# Mutating a minibinder against DNA-packaging protein FI

The target is DNA-packaging protein FI from Enterobacterales.

Target sequence: MASKDELIASLKELGEKLGRELDTTGTPAELQLRVREAREEFEALSEESDDTEQPKPADKPDVATDTSAKDKAKAETKNALVKLRVLSTVHINALHETRNEVINIAYSGDVVRVSADVADDLLDSGYTENL

Starting binder sequence: QEFEEIEIEELSEEEKELYRLVRLYLARKYGKYPKEGKVKFRRNKKGTIIFIFYAEDGKTPLIFFFPPNQFKEFFEKLLKLQ

In silico complex, binder last:
Amino acid sequence: MASKDELIASLKELGEKLGRELDTTGTPAELQLRVREAREEFEALSEESDDTEQPKPADKPDVATDTSAKDKAKAETKNALVKLRVLSTVHINALHETRNEVINIAYSGDVVRVSADVADDLLDSGYTENL
Amino acid sequence: QEFEEIEIEELSEEEKELYRLVRLYLARKYGKYPKEGKVKFRRNKKGTIIFIFYAEDGKTPLIFFFPPNQFKEFFEKLLKLQ
Repeated sequence: MASKDELIASLKELGEKLGRELDTTGTPAELQLRVREAREEFEALSEESDDTEQPKPADKPDVATDTSAKDKAKAETKNALVKLRVLSTVHINALHETRNEVINIAYSGDVVRVSADVADDLLDSGYTENL
Repeated sequence: QEFEEIEIEELSEEEKELYRLVRLYLARKYGKYPKEGKVKFRRNKKGTIIFIFYAEDGKTPLIFFFPPNQFKEFFEKLLKLQ
């Protein structure tokens, strides 16, 4: 178990590696969190050009059967999405402009597709505009 | 209703945890951000929350947009990006 003195020493070493002073005051629990964050930050710096292919074992649970109602036609419009142009780089869950691909970041000038509810919020935020 | 700027003390416990994960993500994705960098928080009545980060040099303002009822999904995605 790392003692407070050990945690402080780790913070000092990590601070030298990161090129800045890390705060060494606080409870041992706070220091432990800071050490963990600093290690993750240092690791992120060394992964700057890493394109990690992360496995995700998240298998979708079985989808239940579709209720196939005989009425069709009207369901075609329920997937309508709103296209917005992003004015500032934003991290958001959205769809790509033309592909049904989920994106996690949109850069200034990019066009994304979002649900109507999300679009209202984005327009109110001022970080997007209607096309 | 438009977004209102709020202070960090006004964040809920869930929002504070999300903020912690976002800080870790920023360190990994974009290198280090200074601890003294500026951050702003905005929230609307629906519960949508926006984190706006500025690096100390002001070159990379980054915005995180979190719709309501999606915090759990965003947590999971942020964790996988670590």

All structures and binding effects described here are predicted by computation, and none has been measured.

## Mutant 1: P to Y at position 61, F to S at 64, F to R at 65

These positions lie on the binder's third strand. Its P61 grazes target T89 and its F64 rests on target H91. Binder F65 makes a backbone hydrogen bond with H91 while packing against target I92, D121 and L122.

The mutations are predicted to destabilize the complex severely, so the starting design remains the reference. No reliable binding pose emerges. Replacing interface aromatics with polar side chains probably removes essential packing, though no single mutation can be blamed.

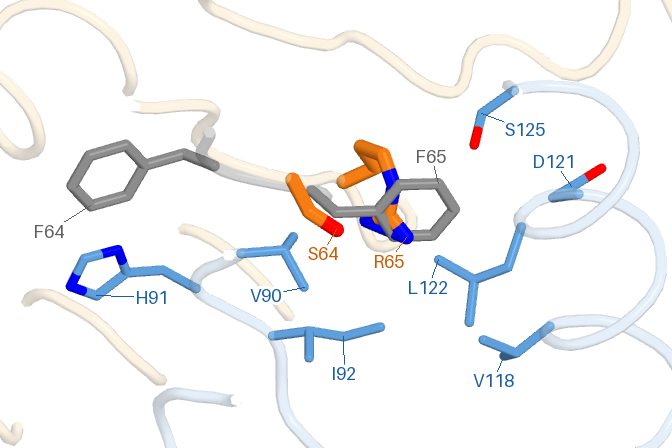
Binder F to S at 64 and F to R at 65 near target H91, I92 and L122, with old side chains gray, new ones orange and target residues blue. Dashes in these pictures mark polar contacts in a single prediction; only those that persist from model to model count as bonds in the text.

## Mutant 2: E to I at position 14

Binder E14, in the first helix, has no consistent contact with the target.

Isoleucine is predicted to stabilize the complex, and this mutant becomes the reference. I14 makes no steady contact either, but the binder shifts: its L62 meets target T89, and its E73 and K77 hydrogen-bond to target N93 and N104, respectively. Binder I50 and P67 lose their packing on target Y127 and V118. The benefit appears to be indirect.

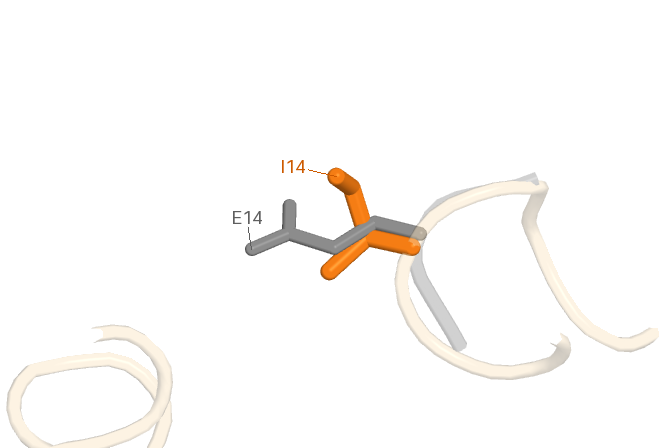
Binder E to I at position 14, with no target residue near enough to draw.

## Mutant 3: F to L at position 3, K to R at 32, F to V at 65

In the binder's loops, F3 lies against target D121, D124 and S125, while K32 has no regular partner. Binder F65 covers target I92, D121 and L122.

A large destabilization is predicted, and the mutations are dropped. Again there is no trustworthy pose. Both collapses involve replacing F65, which suggests that even a hydrophobic valine is too small there, although losing the F3 ring may also matter.

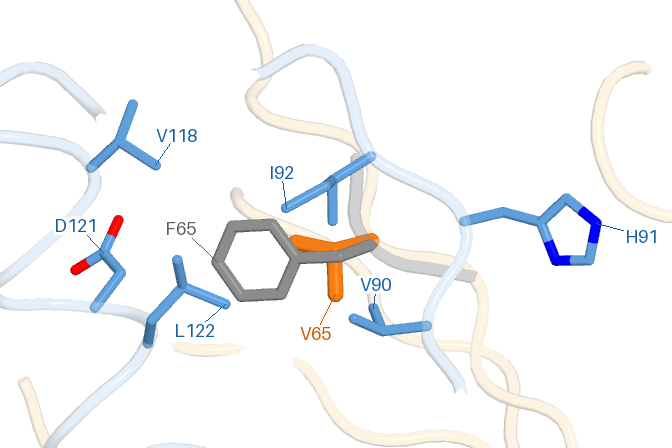
Binder F to V at position 65 among target I92, V118 and L122.

## Mutant 4: R to E at position 28, K to E at 29, I to T at 63

On the binder's first helix, R28 brushes target R20, L22 and E41, and K29 also brushes E41. Binder I63 pairs its backbone with target T89 and H91 and packs against T89, V90 and Y127.

This set is predicted to destabilize the complex and is not kept. T63 still reaches V90 and Y127 but loses the backbone bond to T89, and binder L62 loses its packing. The glutamates only skim target A29 and L33. A polar threonine may suit this hydrophobic spot poorly, but the charge reversals could contribute.

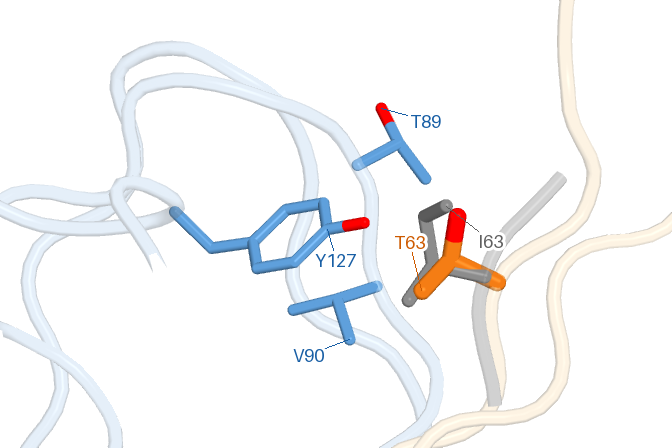
Binder I to T at position 63 beside target T89, V90 and Y127.

## Mutant 5: I to L at position 50, F to Y at 75

Binder I50, on the second strand, lightly touches target S125 and Y127. F75, in the binder's second helix, has no lasting contact.

Together the mutations are predicted to stabilize the complex, giving a new reference. Neither residue gains a partner, but in the adjusted pose binder P61, I63 and F65 pick up target Y127, S88 and V118, respectively, while binder K46 stops packing against target D121. Better seating of the third strand is a plausible explanation.

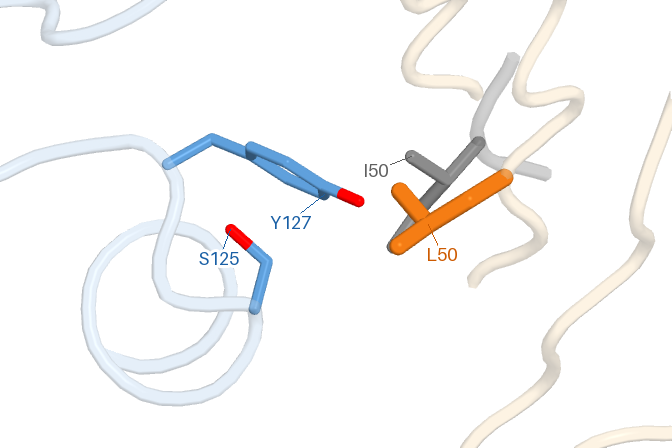
Binder I to L at position 50 near target S125 and Y127.

## Mutant 6: L to I at position 62, I to V at 63, F to M at 74

Binder L62 packs against target T89 and H91, binder I63 against target S88, V90 and Y127, and binder F74 against target I92 and N93.

Predicted stability hardly moves, so the reference stands. V63 gives up S88 but preserves the backbone pairing, while I62 and M74 make only glancing contacts. The intact pairing may be why these conservative changes are tolerated.

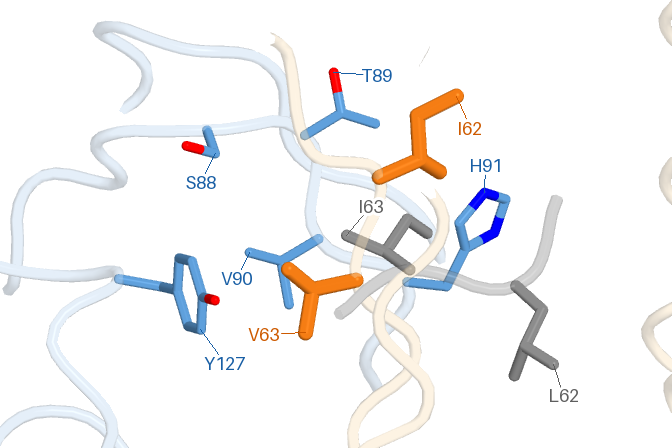
Binder L to I at 62 and I to V at 63 along target T89, V90 and H91.

## Mutant 7: K to S at position 29, L to I at 62, P to K at 67

Binder K29 grazes target I105, and binder L62 sits on target T89 and H91. P67, in the loop after the binder's third strand, has no steady partner.

The combination is predicted to destabilize the complex and is discarded. K67 forms salt bridges with target D117 and D121 and touches V118, but S29 contacts nothing, and binder I62, I63 and F74 lose target H91, S88 and I92, respectively. Exposed salt bridges may not repay the lost packing or the loss of proline's rigidity.

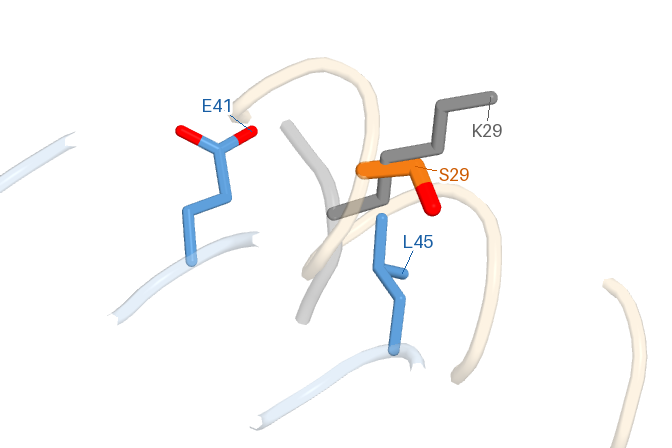
Binder K to S at position 29, with target E41 and L45.

## Mutant 8: L to I at position 62, L to Q at 81

Binder L62 contacts target T89 and H91, whereas L81, late in the binder's second helix, has no regular contact.

The complex is predicted to be about as stable as before, and the reference is retained. I62 packs only against T89, and Q81 stays unengaged. Binder K46 trades a salt bridge with target D117 for packing on D121, so small changes may cancel.

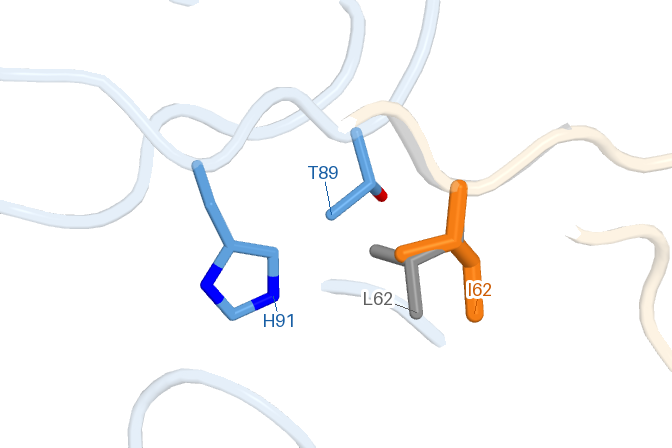
Binder L to I at position 62 beside target T89 and H91.

## Mutant 9: R to S at position 42

R42, on the binder's first strand, just reaches target S125.

Serine is predicted to leave stability essentially unchanged and is not adopted. It has no steady contact, which suggests that the arginine contributes little.

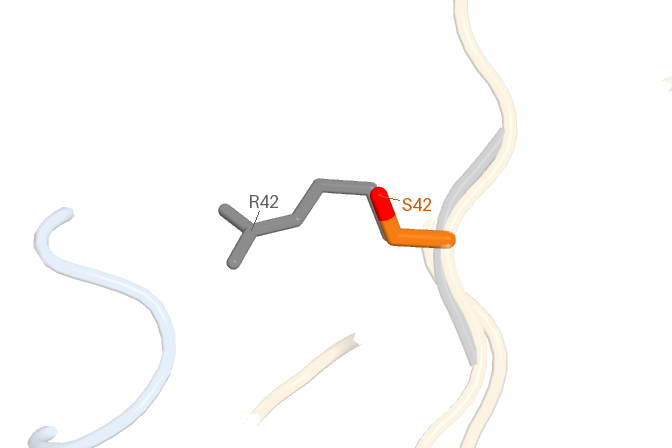
Binder R to S at position 42, with no target residue close enough to show.

## Mutant 10: E to R at position 17, I to V at 63, K to R at 80

The binder's helical residues E17 and K80 lack consistent partners. Its I63 packs against target S88, V90 and Y127.

The predicted effect is neutral, leaving the reference in place. Neither arginine engages the target. V63 keeps V90, Y127 and the backbone bonds, so valine seems an adequate substitute.

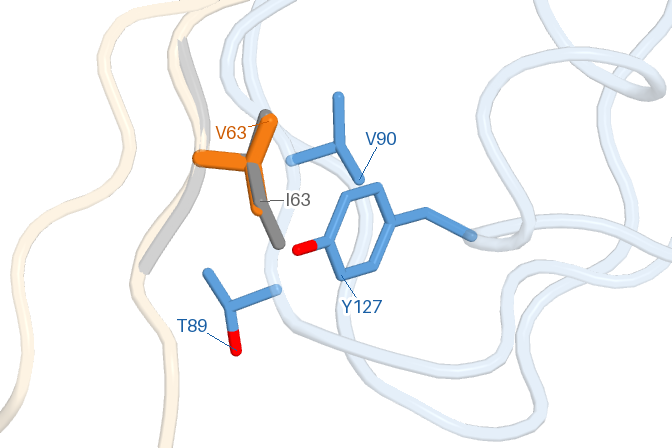
Binder I to V at position 63 near target T89, V90 and Y127.

## Mutant 11: K to L at position 29, L to I at 62, L to Q at 81

Binder K29 skims target I105, binder L62 lies on target T89 and H91, and binder L81 is unengaged.

No appreciable change in stability is predicted, and nothing is carried forward. L29 grazes target K17, I62 retains T89, and Q81 finds no partner. Binder K46 loses its salt bridge to target D117 and binder I63 leaves target S88, apparently at little cost.

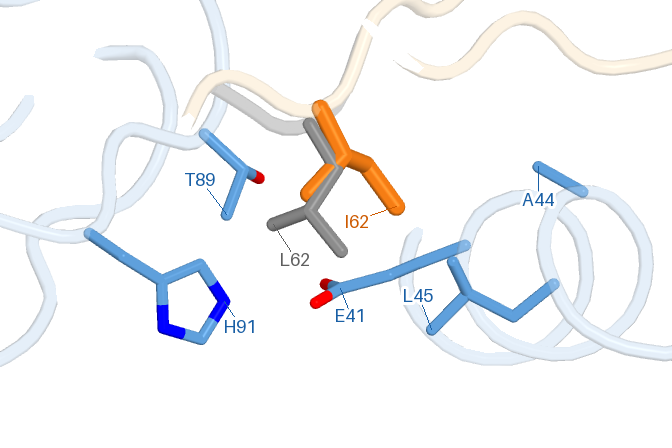
Binder L to I at position 62, with target L45, T89 and H91.

## Mutant 12: Q to S at position 1, I to V at 63, L to K at 79

The binder's terminal Q1 brushes target D124, and its I63 rests on target S88, V90 and Y127. Its L79, in the second helix, has no steady contact.

These mutations are predicted to stabilize the complex, and the mutant takes over as the reference. The S1 backbone hydrogen-bonds to D124, V63 maintains the strand pairing, and K79 remains unengaged. Since V63 also appears in neutral mutants, the gain may come from the new bond or from lysine replacing leucine, but neither is tested alone.

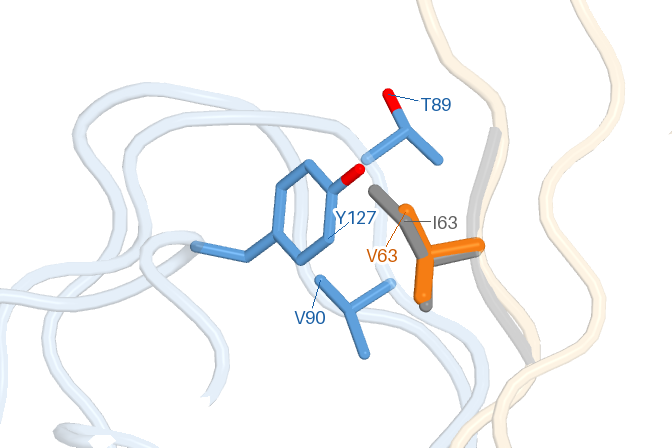
Binder I to V at position 63 facing target T89, V90 and Y127.

## Mutant 13: I to M at position 14, L to R at 24, L to I at 62

I14 and L24, in the binder's first helix, have no persistent contacts, while its L62 touches target T89 and H91.

Predicted stability stays level, and the reference holds. M14 and R24 gain no partners, and I62 merely grazes T89 and H91. Close packing at position 62 seems dispensable.

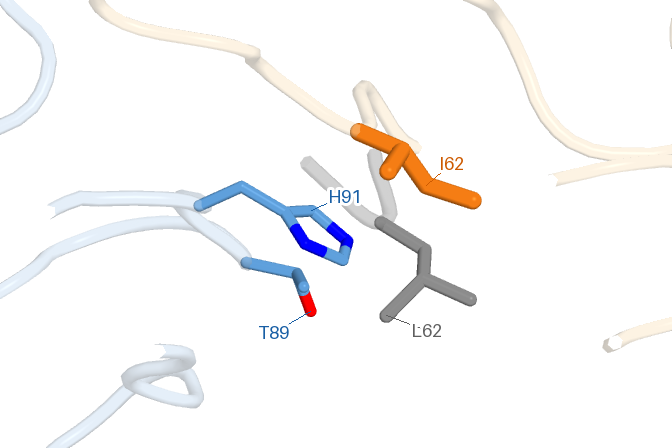
Binder L to I at position 62 next to target T89 and H91.

## Mutant 14: K to H at position 77

From the binder's second helix, K77 hydrogen-bonds to target N104.

Histidine is predicted neither to stabilize nor to destabilize the complex, so lysine stays. The shorter side chain only brushes N104, implying that this bond is worth little.

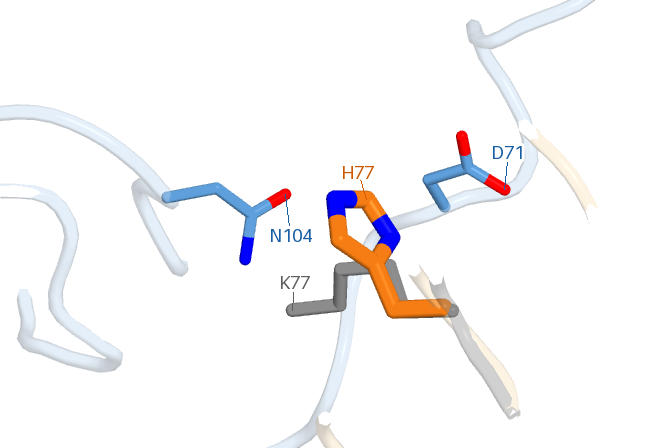
Binder K to H at position 77, with target D71 and N104.

## Mutant 15: E to R at position 17, Y to E at 33, L to Q at 81

None of these binder residues, helical E17 and L81 or loop residue Y33, steadily contacts the target.

The prediction is a stabilized complex, and this becomes the reference. R17 hydrogen-bonds to the backbone of target L45 and S46 and packs against S46. Binder E13 and I14 settle on target F42, with I14 also reaching L45. Arginine plausibly suits the free carbonyls at the end of this target helix, beside acidic E47 and E48. However, it makes no such contact in mutant 10, so its benefit probably depends on other mutations.

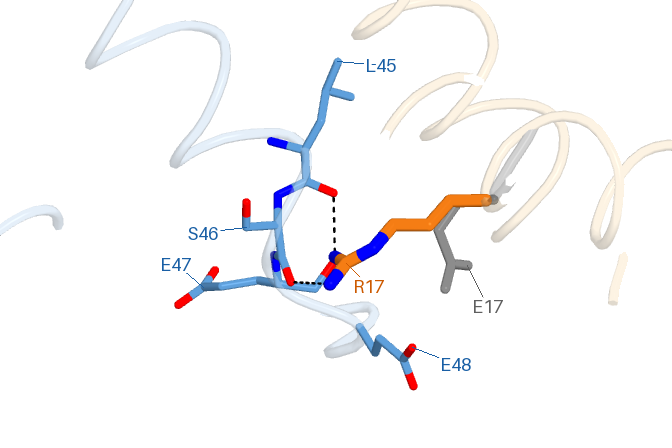
Binder E to R at position 17 by target L45, S46, E47 and E48.

## Mutant 16: T to N at position 48, F to M at 74

T48, on the binder's second strand, hydrogen-bonds to and packs against target D121. Binder F74 leans on target I92 and N93.

The pair is predicted to destabilize the complex and is left behind. Both new residues keep those partners, so their contacts do not explain the result. Elsewhere, binder F3 and P61 lose some packing while K46 and L50 gain some. M74 is tolerated in mutant 6, which tentatively points to N48.

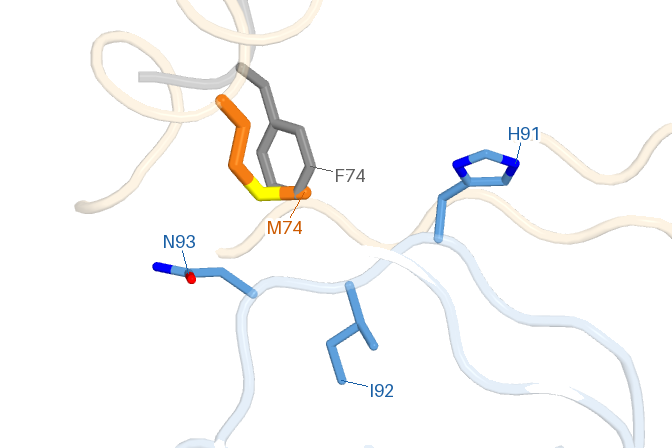
Binder F to M at position 74 near target H91, I92 and N93.

## Mutant 17: E to S at position 2, Y to F at 30, T to L at 60

Binder E2 lightly touches target D124. The binder's Y30, in the first helix, and T60, in a loop, have no regular partners.

Stability is predicted to be much the same, and the reference is unchanged. Binder S2 and S1 both hydrogen-bond to D124, and L60 skims target L87, S88 and S108. Extra bonds at a flexible terminus may do little more than replace bonds to water.

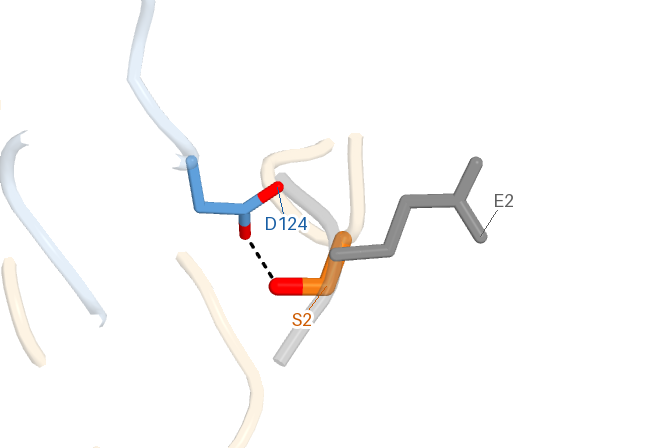
Binder E to S at position 2 beside target D124.

## The final design and what the target wants

The best design is mutant 15, which also carries the mutations of mutants 2, 5 and 12. Its complex is confidently modelled and predicted to be far more stable than the starting one.

Final binder sequence: SEFEEIEIEELSEIEKRLYRLVRLYLARKYGKEPKEGKVKFRRNKKGTILFIFYAEDGKTPLVFFFPPNQFKEFYEKLKKQQ

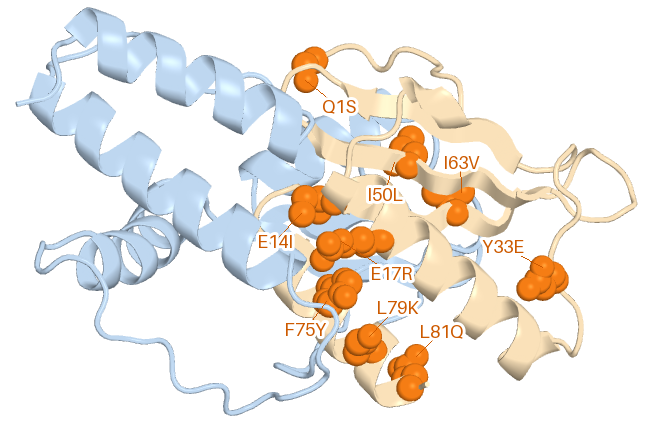
The final complex, with the target pale blue, the binder pale orange and side chains changed from the start as orange spheres.

The predictions favor a binder strand whose positions 63 and 65 pair with the backbone of target T89 and H91. Position 63 suits valine or isoleucine against target V90 and Y127. Phenylalanine is favored at 64, over target H91, and at 65, against target I92, V118 and L122. Position 62 accepts leucine or isoleucine.

Around this core, the favored design surrounds target D121 with polar binder residues N44, K46 and T48. It lays binder F3 across target D121, D124 and S125, and binder F74 on target I92 and N93. A further patch, target F42, L45 and S46, takes a hydrophobic residue at binder position 14 and arginine at 17.

The predictions argue against stripping the strand's aromatics and, less certainly, against threonine at 63, lysine at 67 or asparagine at 48, all tested only alongside other mutations. Added salt bridges or hydrogen bonds do not by themselves ensure a gain in predicted stability.